Tuning a nanobody against an NlpC/P60 protein

The starting design is a nanobody that rests its CDR loops and part of its framework against loops, strands and a short helix of an NlpC/P60 domain-containing protein from Micromonosporaceae.

Target: MPADPPTAAQVLGVARRLHDVVYVWGGVSTYGIDCSGLVHLAWRRFGVRLPRDADDQARATTPLALGEERPGDLYFFARPGRGVHHIGFVSAYPGARRQMLHACYTRRRVIDEPLAGDRADTLVAVHRVSDGRVSALGAD

Starting nanobody: QVQLQESGGGLVQAGGSLRLSCAASGSSIRGLVMGWYRQAPGKQREFVAISKNDYINYAGSVKGRFTISRDNAKNTVYLQMNSLEPEDTAVYYCNVAKDVEGYWGQGTQVTVSA

Every structure and effect on binding here is computed, not measured. Numbering is sequential along each chain, with no antibody scheme.

The nanobody's Val33, in CDR1, lies against the target's hydrophobic Leu66 and Val124. In CDR2, Lys52 hydrogen-bonds to the target backbone at Asp121 and Leu123, Asp54 meets target Pro80 and Gly81, and Tyr55 covers target Ala78 and Val124. CDR3 reaches target Leu66 and Arg98. From the framework, Tyr37 and Trp104 rest on target Ala65, Phe47 sits on target Pro63, and Arg45 forms a salt bridge with target Glu68.

The first design makes the swaps K52R in CDR2 and A97L in CDR3, and the predicted effect is strongly negative. Lys52 bonded to the target backbone and Ala97 touched target Leu66, but the variant cannot be placed reliably, so contacts don't explain the loss. The starting design stays.

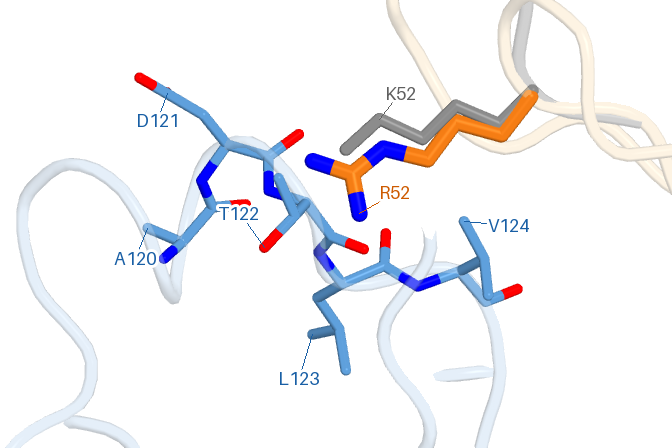
K52R overlaid on the earlier pose near target Asp121 and Leu123, with the old side chain gray, the new one orange and target residues blue. The close-ups each come from a single predicted structure, whose polar contacts are dashed; the text counts only contacts that most of the models share.

Combining V33L, K52R and G102V gives a predicted gain. Leu33 lies on target Leu123 and Val124. Arg52 keeps the lysine's backbone bonds and adds target Ala120, as its broad guanidinium group allows. In CDR3, Val102 presses on target Leu66, which glycine only grazed. No swap can be credited alone, and all three carry forward as the best design so far.

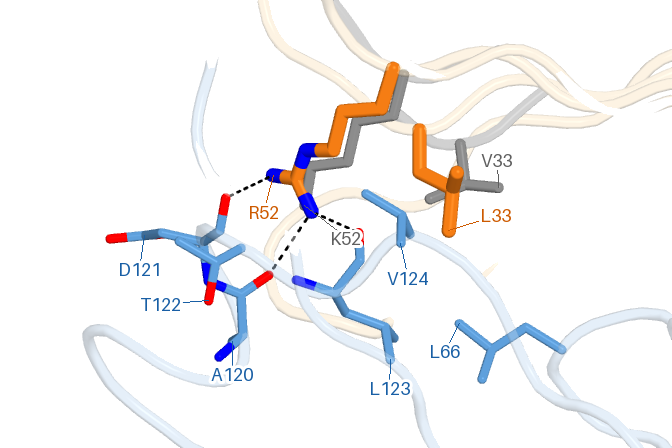
K52R and V33L beside target Leu66 and the stretch from Ala120 to Val124.

L33R with I50T underperforms badly in silico, and no dependable pose emerges. The nanobody's Ile50 only skimmed target Val124, while Leu33 sat firmly on Leu123 and Val124. A charge probably suits that greasy patch poorly, though the threonine may contribute.

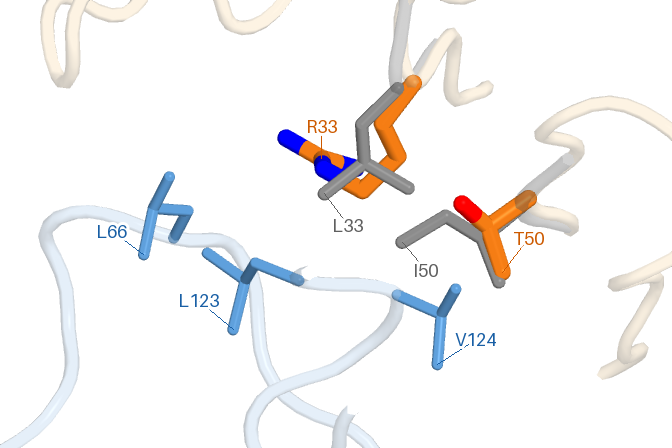
L33R and I50T overlaid on the earlier pose, with target Leu66, Leu123 and Val124.

L33M alone brings a large predicted loss. Methionine keeps leucine's contacts with target Leu123 and Val124 and even adds Leu66, so the contacts don't account for the result. Touching more of the target is no guarantee of improvement.

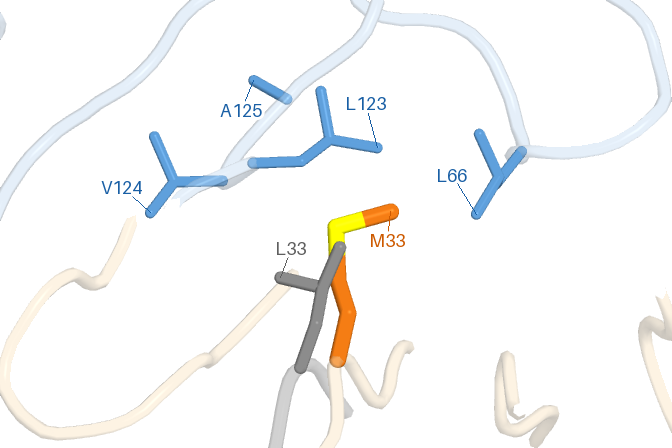
L33M among target Leu66, Leu123 and Val124.

N53M, N57L and V102F together are predicted to be highly deleterious. Before, Asn53 rested on target Pro80, Asn57 brushed target Pro63 and His127, and Val102 met target Leu66. Phenylalanine may be too bulky there, but with three swaps and an uncertain placement, that is a guess.

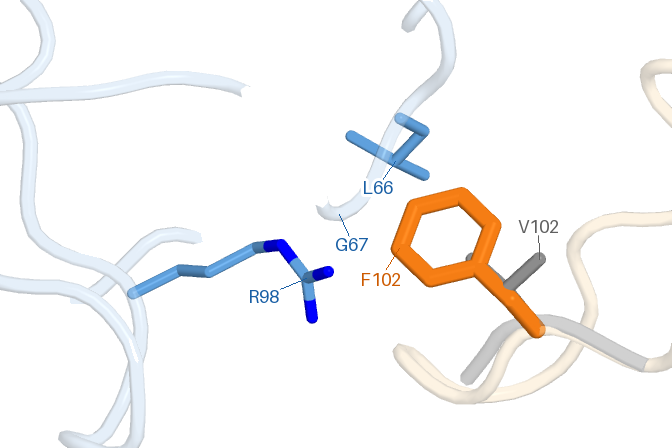
V102F overlaid on the earlier pose, near target Leu66, Gly67 and Arg98.

For R52Y with Y55F, the predicted effect is sharply negative, with no trustworthy pose. Tyrosine cannot reproduce arginine's fan of hydrogen bonds to the target backbone, which is a plausible cause. The nanobody's Tyr55, which lay against target Val84 and Val124, also loses its hydroxyl.

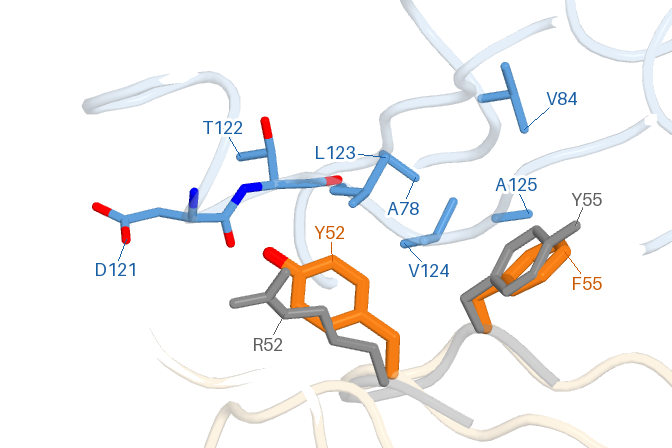
R52Y and Y55F overlaid on the earlier pose, with target Val84, Asp121, Leu123 and Val124.

The single swap D54N produces a steep predicted loss. Asp54 leaned on target Pro80 and hydrogen-bonded to the backbone of Gly81, whereas the variant has no settled position. Since asparagine is nearly the same size, the carboxylate itself seems to matter.

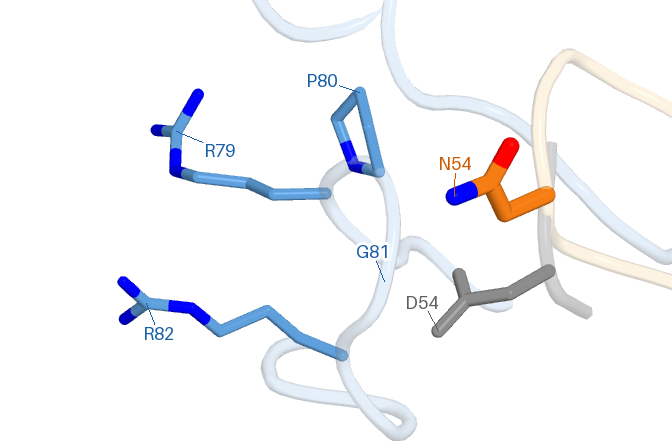
D54N beside the target loop from Arg79 to Arg82.

Next door, Y55N underperforms by a wide margin in silico. The model cannot say where this variant sits, but a small polar amide is probably a poor substitute for a ring lying on target Val84 and Val124.

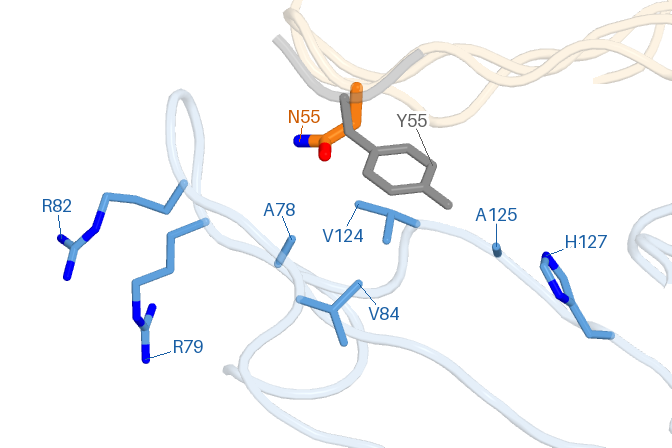
Y55N with target Ala78, Val84 and Val124.

R52K with V102A is predicted to be strongly deleterious. Lys52 still bonds to the target backbone at Asp121 and Leu123 but misses Ala120, and Ala102 only grazes target Leu66 and Gly67. Leu33 also slips off target Leu123, and Asn53 off target Pro80. New contacts elsewhere don't compensate, suggesting that Arg52, Val102 or both contributed to the earlier gain.

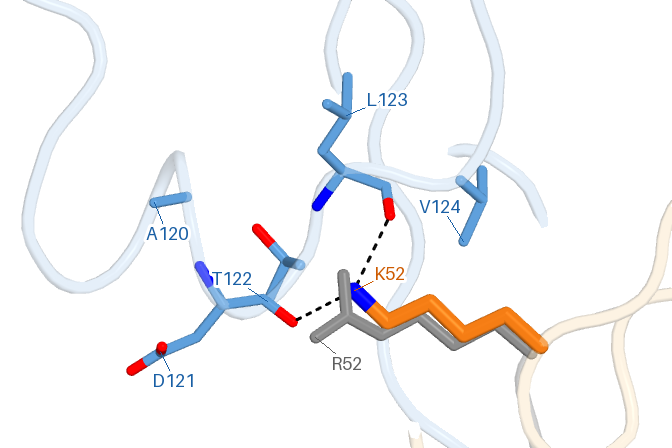
R52K against the target stretch from Ala120 to Val124.

Pairing Y55L with V102L leads to a large predicted loss and leaves the pose in doubt. The old side chains met target Val84, Val124 and Leu66. Both replacements are hydrophobic, so greasiness alone appears insufficient at one or both positions.

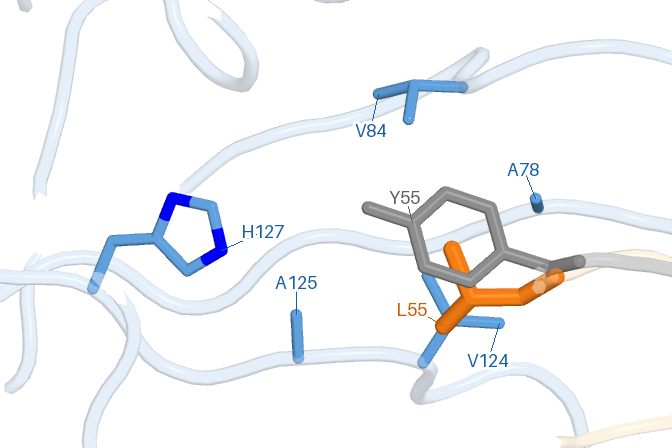
Y55L overlaid on the earlier pose, near target Ala78, Val84 and Val124.

With L33E, the predicted effect is heavily negative. No reliable complex results, plausibly because burying a carboxylate against target Leu123 and Val124, where leucine sat, strips away its water and offers no opposite charge in return.

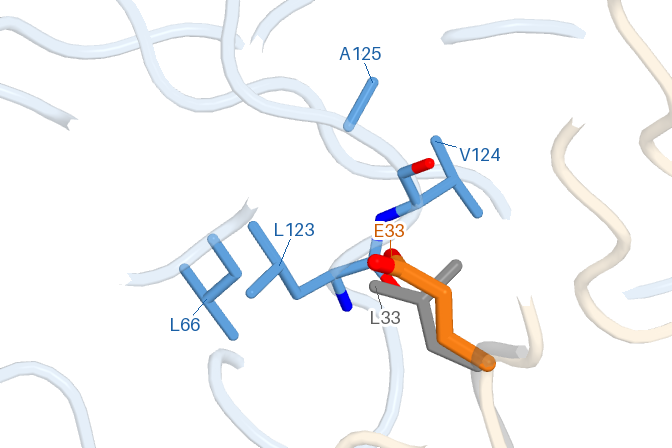
L33E overlaid on the earlier pose, facing target Leu66, Leu123 and Val124.

The single swap N53R is predicted to be beneficial. Arginine keeps asparagine's contact with target Pro80 and extends to Asp121, making a salt bridge and a backbone hydrogen bond. Its length and positive charge likely explain the gain, tying CDR2 to both a target loop and the short helix. Arg53 joins the best design so far.

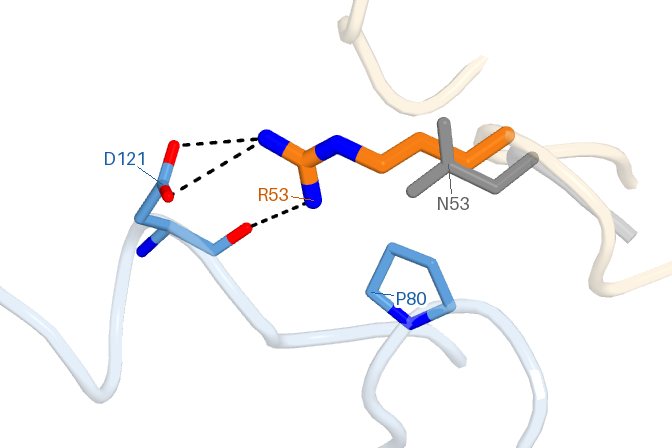
N53R with target Pro80 and Asp121.

In CDR3, V100G is predicted to be neutral. Glycine gives up valine's packing against target Arg98, Leu115 and Ala120 but keeps the hydrogen bond from its own backbone to Arg98. That packing apparently adds little. With no gain, Val100 stays.

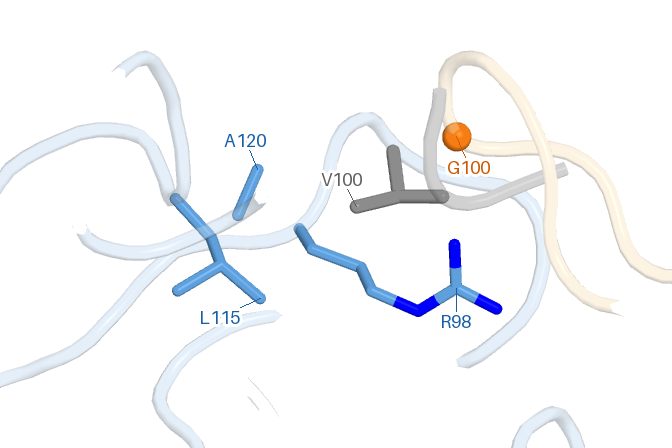
V100G near target Arg98, Leu115 and Ala120.

A97L with V100D outperforms the best design so far in silico. Asp100 keeps the backbone bond, trades valine's contacts with target Leu115 and Ala120 for Arg97, and forms a salt bridge with Arg98. Leu97, like the alanine before it, touches the target only lightly. Meanwhile, the nanobody's Ile50 and Asn95 settle against target Leu66, and its Tyr37 bonds to that residue's backbone. An acid beside two arginines is an appealing explanation, but neither swap is isolated. Both carry forward.

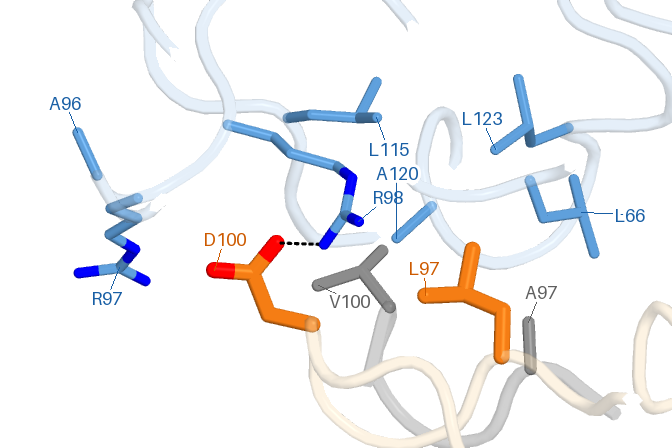
V100D and A97L with target Leu66, Arg97, Arg98 and Leu123.

L33F with I50V yields a large predicted loss and no credible placement. Leu33 by now nestles among target Leu66, Leu123 and Val124, with the nanobody's Ile50 also on Leu66. The ring may crowd that space, or the shorter valine may leave a gap.

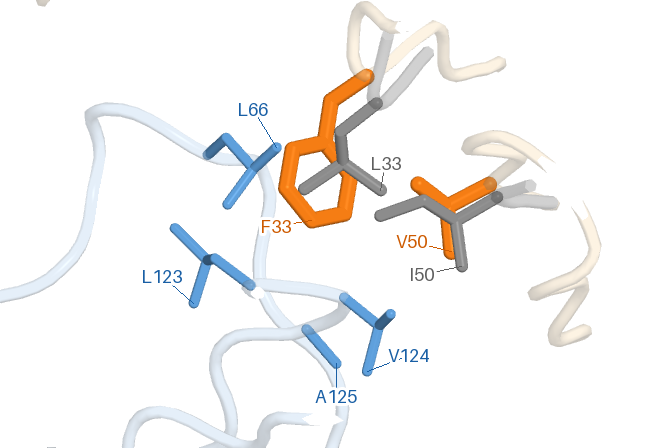
L33F and I50V by target Leu66, Leu123 and Val124.

L97Y with D100E comes out about even in silico. Tyr97 makes fuller contact than leucine, covering target Leu66, Ala120 and Leu123. Glu100 keeps the backbone bond but shifts the salt bridge from target Arg98 to Arg97. The nanobody's Leu33, Tyr37 and Ile50 lose their hold on target Leu66, so gains and losses may cancel. Neither swap is kept.

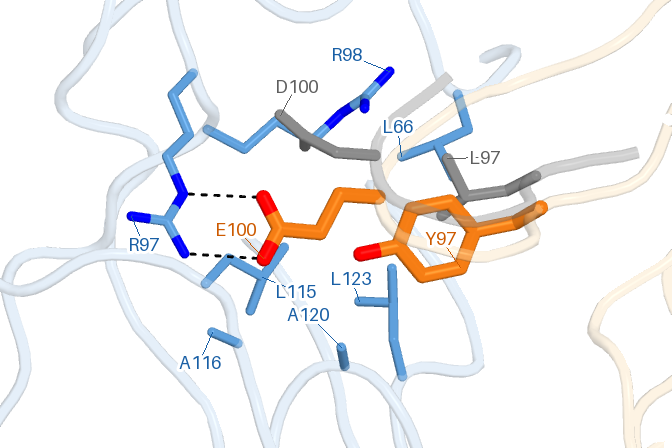
D100E and L97Y with target Leu66, Arg97, Arg98, Ala120 and Leu123.

The best design overall carries V33L, K52R, N53R, A97L, V100D and G102V. It shows a large predicted gain over the start, with a confidently modelled interface. It includes both swaps from the first design, a reminder that a swap's effect can depend on its neighbours.

Final nanobody: QVQLQESGGGLVQAGGSLRLSCAASGSSIRGLLMGWYRQAPGKQREFVAISRRDYINYAGSVKGRFTISRDNAKNTVYLQMNSLEPEDTAVYYCNVLKDDEVYWGQGTQVTVSA

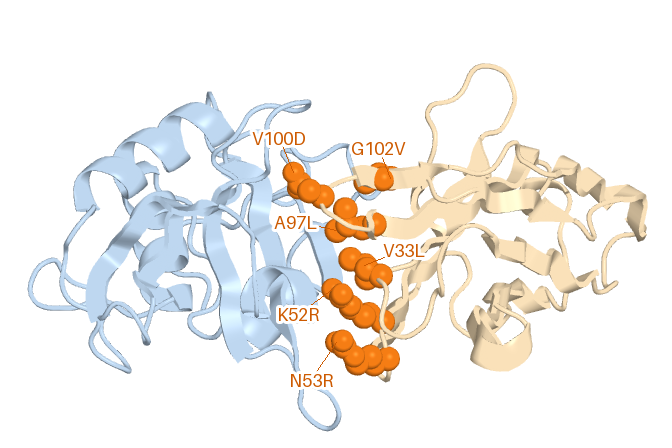
The whole final complex, with the target pale blue, the nanobody pale orange and side chains that differ from the start as orange spheres.

Against this target, the predictions favor a closely fitted hydrophobic centre ringed by matched polar groups. Target Leu66, Leu123 and Val124 are best covered by medium-sized, branched side chains: the binder's Leu33, Ile50 and Val102. In CDR2, the preference is for arginine at 52 to bond to the target backbone, arginine at 53 to pair with target Asp121, aspartate at 54 by target Gly81, and tyrosine at 55 on target Val124. In CDR3, an acid at 100 appears to suit target Arg97 and Arg98, while position 97 has room for leucine or tyrosine. Framework residues Tyr37, Arg45, Phe47 and Trp104, never varied, hold the target loop from Pro63 to Glu68.

The predictions argue against charge or methionine at binder position 33 and asparagine at 54 or 55. Aromatic rings at 33, 52 or 102 and other replacements for Tyr55 also look risky, though they appear only alongside other swaps.